Client: The target is shikimate kinase from Reinekea: MKLKQHIVLIGPMGAGKSTIGRFLSEQMSCQFTDIDKVIEQQAGASIPWIFEIEGEQKFRERETTALRHVIADQPSVIATGGGCVMSAENQHILNSQAVTIYLVTSIEQQLERTAKDKNRPLLQTDDPKKVLEELANKRNPVYESLADISVTTNSKPPKVVAQEILTRLQSRYDENPSR

The starting minibinder is: DDDDDYEELMDLAMFYYEELMERRRRSSSSSSSSSSSSSSSESAELLRSYRRVLAQWREFDEEHRAR

Predicted complex (target, then binder):
């Protein structure tokens, strides 16, 4: 299937946005774009340095600039950071210029997936479940309002999730062929 | 996936940053000299958590960006 619109993956940490996005882009024969990498390329600095030197507000401005740049280019599968959707400006861009895929992931699955990663696990925080619940309370309403398609990731391999996304996109295209 | 792990550290850093800014905003806009000392202790704990996550994020970035 040839990509006619940008496909943007949104969702919480532990959803597998980059992994699923790469499988999806391979199956669709299109580019995979990671907004965070574009931010770093355009800034000439890593995101941790941007936070430390310029602060969170400047990072969000750079994030919006990167999103506009990617949206103006060839259609691709785009992975976003979990907080990207919290900017009203980013919400407007996504609503008007992309098909958003919300990767629905339960708190339990987020905990299980982060516990399996021994490198930098969320479980090293004081109360990881509380952190995930607070993030979900702030962000989930926004993910739900932006989502054109929602796919549950719980207990599914990333390839299966990517195939479900493809099936849902094909159905959407068949119903709206002028797109 | 290393990009998914990178996102975890970024989300944690942003979570703690937002909590610190919210406390700073409440502190500057209120006449709350009646604030409890536990509020001050919680702010110090948030700052420590924020700094720890930033250090972990920076180390992760350096290790995996270099490949």
């Amino acid at each position: 299937m040839k990509l006619k619109q940008h496909i943007v993956l949104i969702g919480p940490m532990g959803a597998g946005k980059s992994t699923i996005g790469r499988f999806l882009s391979e199956q669709m024969s299109c580019q995979f774009t990671d907004i965070d990498k574009v931010i770093e390329q355009q800034a000439g600095a890593s995101i941790p340095w941007i936070f430390e030197i310029e602060g969170e507000q400047k990072f969000r401005e750079r994030e919006t600039t990167a999103l506009r740049h990617v949206i103006a280019d060839q259609p691709s599968v785009i992975a976003t950071g979990g907080g990207c959707v919290m900017s009203a400006e980013n919400q407007h861009i996504l609503n008007s210029q992309a098909v958003t895929i919300y990767l629905v992931t339960s708190i339990e699955q987020q905990l299980e997936r982060t516990a399996k990663d021994k490198n930098r696990p969320l479980l090293q925080t004081d109360d990881p479940k509380k952190v995930l619940e607070e993030l979900a309370n702030k962000r989930n309403p926004v993910y739900e309002s932006l989502a054109d398609i929602s796919v549950t990731t719980n207990s599914k391999p990333p390839k299966v999730v990517a195939q479900e996304i493809l099936t849902r996109l094909q159905s959407r295209y068949d119903e709206n062929p002028s797109r | 996936d290393d990009d998914d792990d990178y996102e975890e550290l970024m989300d944690l850093a942003m979570f703690y940053y937002e909590e610190l800014m919210e406390r700073r905003r409440r502190s500057s806009s209120s006449s709350s000299s009646s604030s409890s000392s536990s509020s001050s202790s919680e702010s110090a704990e948030l700052l420590r958590s924020y700094r720890r996550v930033l250090a972990q994020w920076r180390e992760f970035d350096e290790e995996h960006r270099a490949r």

Where does it sit?

Consultant: Its first helix runs from the target's G14–T19 loop region, past R139, to V131 and L135. Its second covers the target's I47, P48 and E52. All structures and binding outcomes here come from computation, not experiment.

Client: The binder's D11 touches the target's M13 and forms a salt bridge with R139. What happens to binding with D11→L?

Consultant: Predicted binding deteriorates, and no reliable pose emerges. Leucine cannot pair with arginine, so the lost charge probably matters.

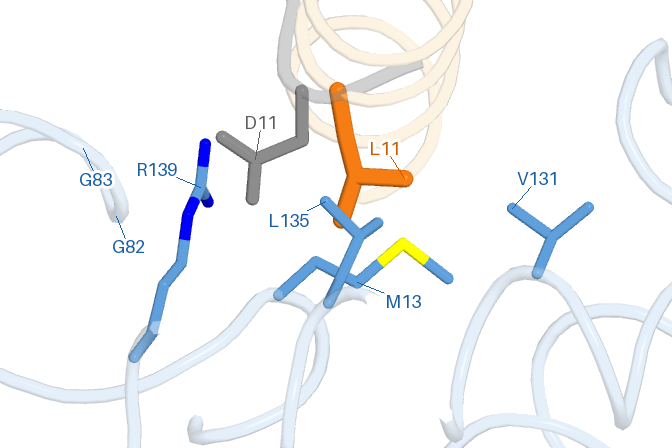
D11→L near the target's M13 and R139, with the old side chain gray, the new one orange and target residues blue. In every panel, a dashed line is a polar contact in that particular model; some don't hold up in repeat predictions, and the text doesn't count them.

Client: M10 lies against the target's D36 and I47, L12 meets its L122, and H64 has no lasting partner. Is M10→Q/L12→F/H64→R a stronger or weaker candidate?

Consultant: Weaker, the prediction says. The binder's placement becomes uncertain, and this step cannot separate the three replacements.

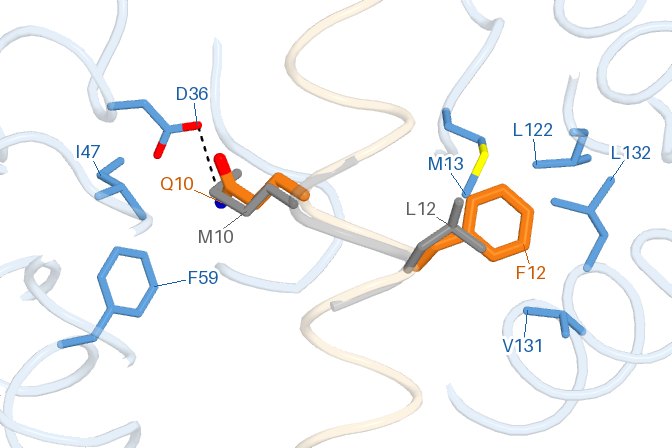
M10→Q/L12→F near the target's D36, I47 and L122.

Client: F15 rests on the target's V131, E134 and L135. Which way does F15→Y shift affinity?

Consultant: Neither way; predicted affinity is about unchanged. The ring keeps those neighbors and adds a hydrogen bond to E134, but the binder's D1 and D4 each lose a polar contact. The starting design remains the baseline.

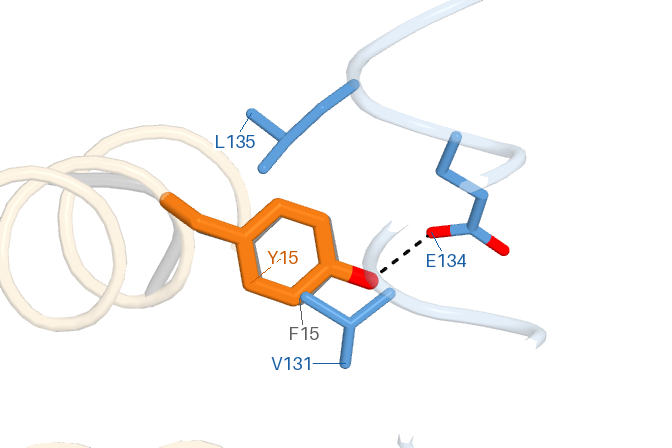
F15→Y beside the target's V131, E134 and L135.

Client: D3 pairs with the target's R22 and K37, D11 with its R139, and E45 sits near its D126. What is the net effect of D3→G/D11→R/E45→Q?

Consultant: A large predicted loss, with no trustworthy pose. Arginine facing R139 probably repels it, and glycine gives up D3's salt bridges, though neither is tested alone.

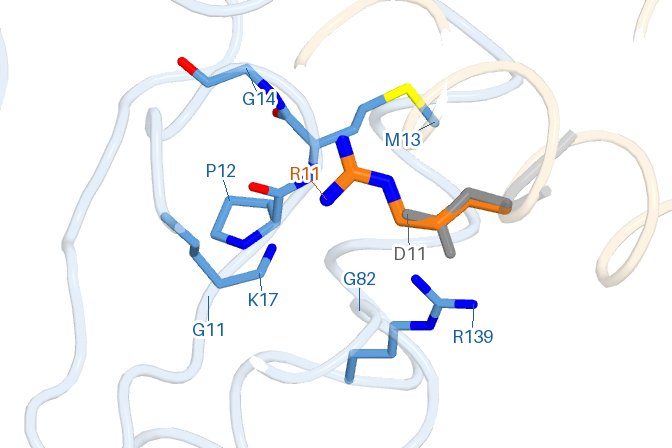
D11→R laid onto the baseline's pose, near the target's M13, K17 and R139.

Client: Y6 hydrogen-bonds to the target's E40, and E8 touches its M13, T114 and L122. What happens with Y6→H/E8→R?

Consultant: Binding is expected to deteriorate, and the pose is uncertain. A long cation may suit that partly hydrophobic spot poorly, or shorter histidine may miss E40.

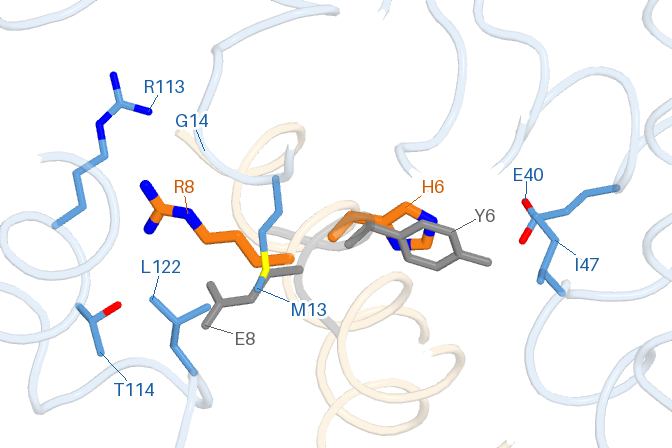
Y6→H/E8→R near the target's M13, E40, T114 and L122.

Client: E8 and F15 have those same partners, while Y16 grazes the target's T125 and V131. Is E8→D/F15→Y/Y16→E stronger or weaker?

Consultant: Neither; the prediction is roughly equivalent. D8 keeps the target's M13 and bonds to its G14 backbone, Y15 again bonds to E134, and E16 finds no steady partner. Small gains and losses may cancel.

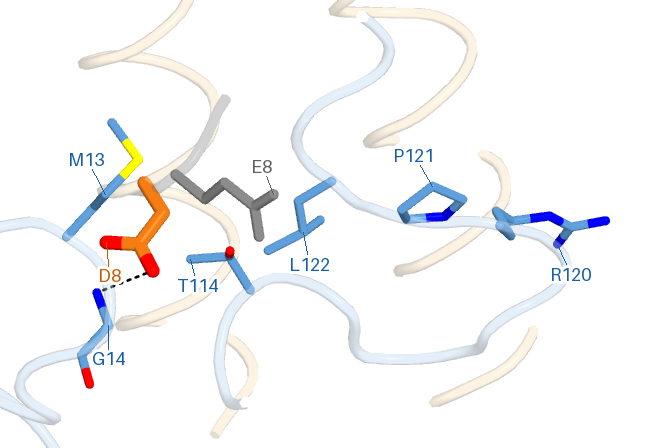
E8→D near the target's M13, G14 and L122.

Client: E7 pairs with the target's K17 and bonds to its G82 backbone; R52 brushes its Q124. Which way does E7→P/R52→Y move affinity?

Consultant: Sharply downward in the prediction, leaving no dependable pose. Proline removes the carboxylate and can distort a helix, making it the likelier cause, though not an isolated one.

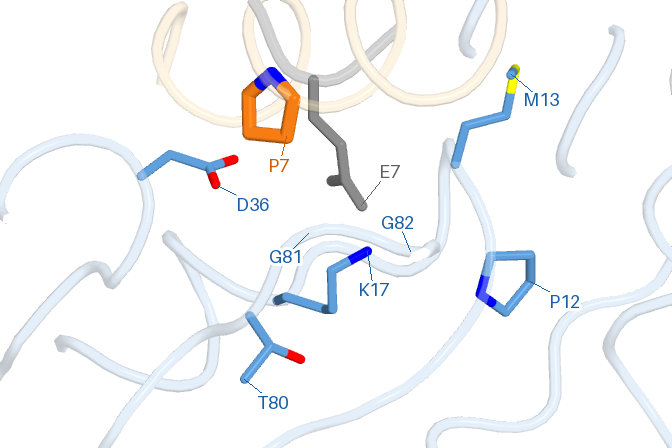
E7→P near the target's K17 and G82.

Client: D4 hydrogen-bonds to the target's T19 and the backbone of K17 and S18. W57 covers its I47 and P48. What is the net effect of D4→L/W57→I?

Consultant: A large predicted loss, without a settled pose. Leucine's side chain cannot accept hydrogen bonds, and isoleucine offers less surface than tryptophan. Either could be responsible.

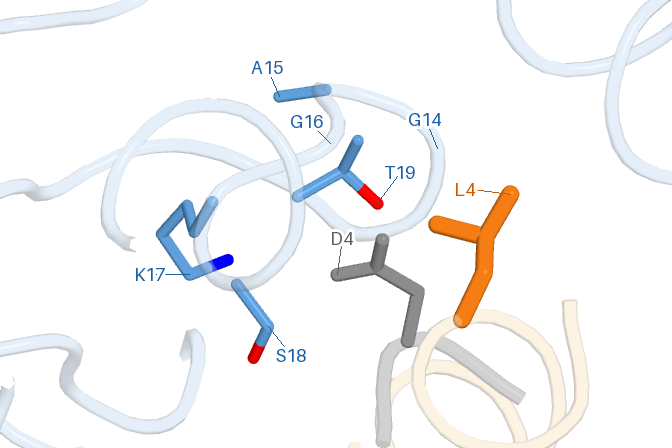
D4→L laid onto the baseline's pose, beside the target's G16, K17, S18 and T19.

Client: D5 is near the target's like-charged D117, L9 has no regular contact, and W57 is as before. What happens with D5→S/L9→I/W57→F?

Consultant: Modelled binding deteriorates and the placement is unclear. Any relief of repulsion is apparently outweighed, perhaps because the smaller ring covers less of the target's I47 and P48.

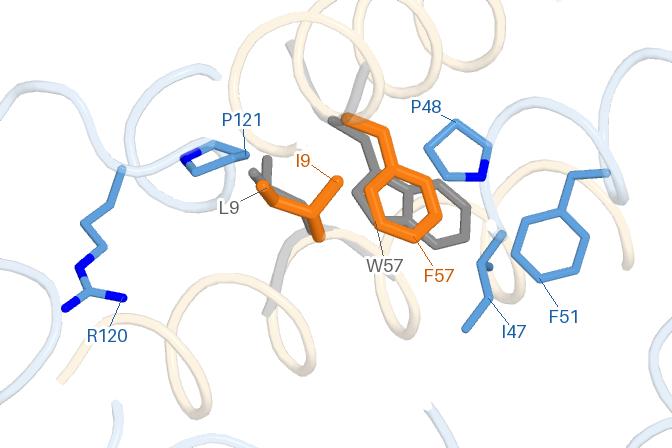
L9→I/W57→F near the target's I47, P48 and P121.

Client: L12 touches the target's L122, and F15 its V131, E134 and L135. Is L12→V/F15→L stronger or weaker?

Consultant: Predicted to be weaker, with an unresolved pose. Both side chains shrink, which may leave this hydrophobic patch underfilled.

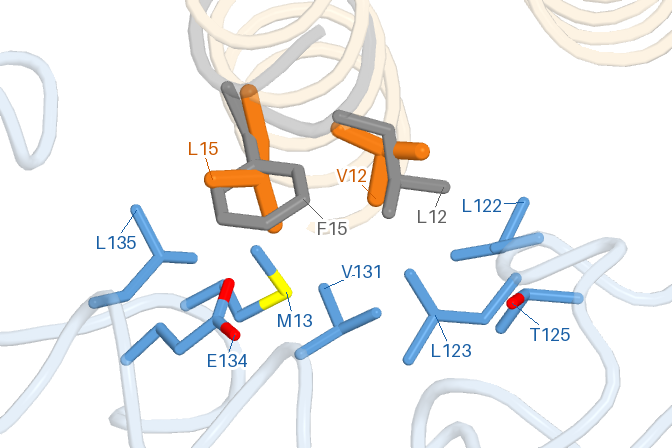
L12→V/F15→L near the target's L122, V131 and L135.

Client: L54 leans on the target's E52, with L9 and W57 as before. Where does L9→E/L54→N/W57→F take affinity?

Consultant: Steeply downward, by prediction, and no pose is convincing. All three give up hydrophobic surface. Every variant replacing W57 has lost ground, but always with other replacements present.

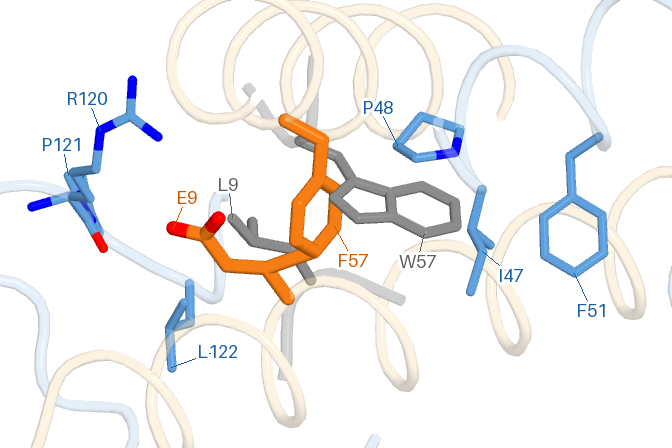
L9→E/W57→F near the target's I47, P48 and L122.

Client: E8 meets the target's M13, T114 and L122, while S49 has no steady partner. What is the net effect of E8→M/S49→N?

Consultant: A predicted gain, so this becomes the baseline. M8 nestles against the target's M13 and L122, N49 grazes its T125, and the binder's E18 and Y50 gain packing on its E56 and F51, respectively. Methionine plausibly suits these greasy neighbors better than the charged residues tried, though N49 may contribute.

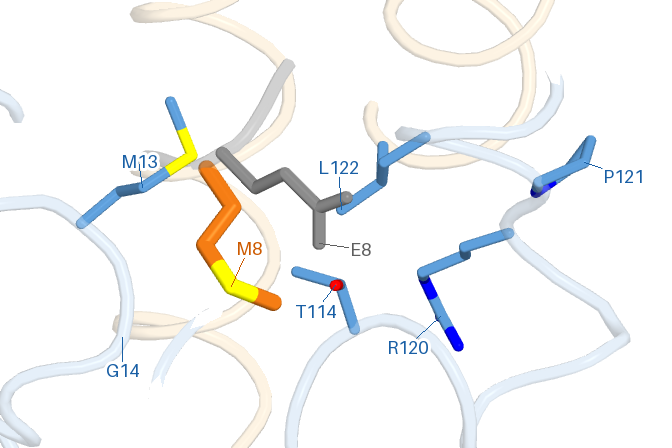
E8→M among the target's M13, T114 and L122.

Client: L12 now touches the target's M13 and L122. What happens with L12→F alone?

Consultant: Predicted binding improves, and F12 joins the baseline. The ring reaches the target's L123, P128, V131 and L132, probably filling a hydrophobic pocket, and the binder's M8 also gains L123, although D1 loses its salt bridge. The earlier loss involving F12 may therefore reflect its companion replacements or the different baseline.

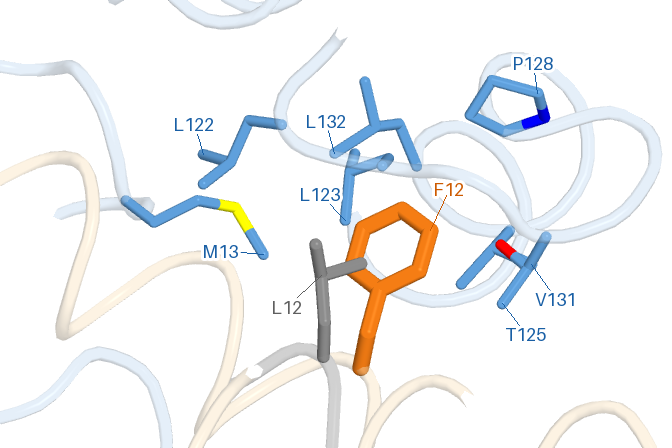
L12→F among the target's L123, P128, V131 and L132.

Client: M10 touches the target's I47, and M14 its F51 and F59. Is M10→Q/M14→L stronger or weaker?

Consultant: Much weaker, as modelled. Q10 only skims the target's D36, I47 and F59; L14 keeps F51 but trades F59 for E56. Flexible, nonpolar methionines may fit here better. Q10 appears in two losing variants, though never alone.

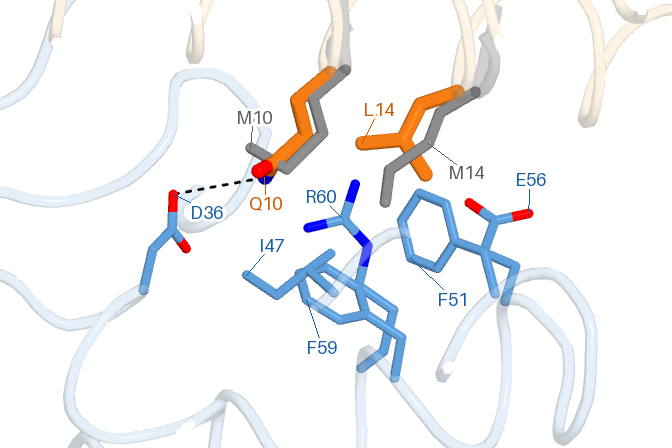
M10→Q/M14→L near the target's I47, F51, E56 and F59.

Client: L46 has no lasting target contact. Which way does L46→V shift affinity?

Consultant: Neither way; computed affinity holds about level. Valine makes no steady contact either, which likely explains it. The baseline keeps L46.

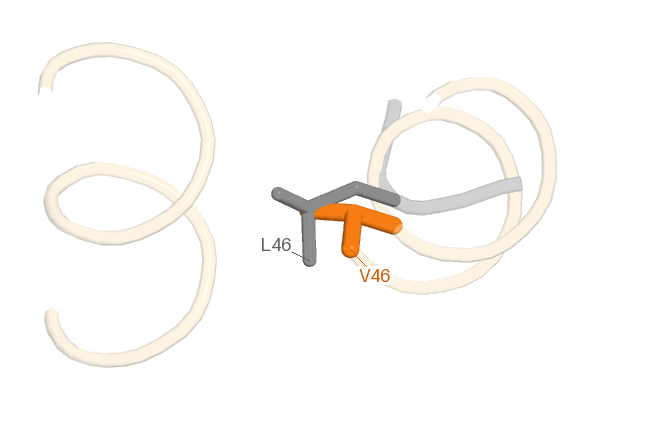
L46→V, with no target residue close enough to draw.

Client: E45 and H64 currently lack steady partners, and L54 touches the target's E52. What is the net effect of E45→R/L54→F/H64→R?

Consultant: A predicted gain, and all three carry forward. R45 forms a salt bridge with the target's D126, and F54 spreads across its P48, F51 and E52. Both plausibly help, but neither is isolated. R64 sits near the target's like-charged K37, so its contacts suggest no benefit, and the binder's M10 loses its contact with I47.

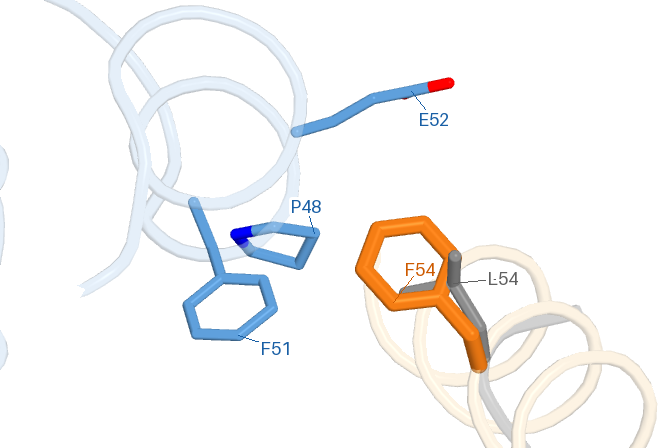
L54→F against the target's P48, F51 and E52.

Client: Which design comes out best overall?

Consultant: That one, carrying E8→M/L12→F/E45→R/S49→N/L54→F/H64→R. It has a confidently modelled interface and is predicted to bind far better than the start: DDDDDYEMLMDFAMFYYEELMERRRRSSSSSSSSSSSSSSSESARLLRNYRRVFAQWREFDEERRAR

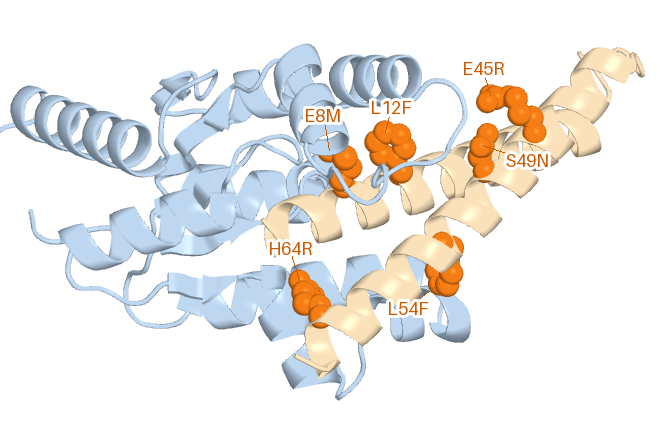
The final complex, target pale blue and binder pale orange, with side chains that differ from the start as orange spheres.

Client: So what does this target want from a binder?

Consultant: The predictions favor acidic side chains at binder positions 3, 4, 7 and 11, facing the target's R22 and K37, its G16 backbone and R113, its K17, and its R139, respectively. Of these, only D11 is tested alone.

Beside them, the predictions favor hydrophobic bulk: methionine at 8 against the target's M13 and L122, phenylalanine at 12 in the pocket between L123 and L132, and phenylalanine or tyrosine at 15 over V131 and L135. Methionine at 14 and large rings at 54 and 57 cover the target's I47, P48, F51 and F59, while arginine at 45 complements its D126. Most of that evidence comes from combined replacements.

They argue against removing or reversing those acidic charges, putting proline in the first helix, shrinking the large hydrophobic side chains, or making position 10 polar.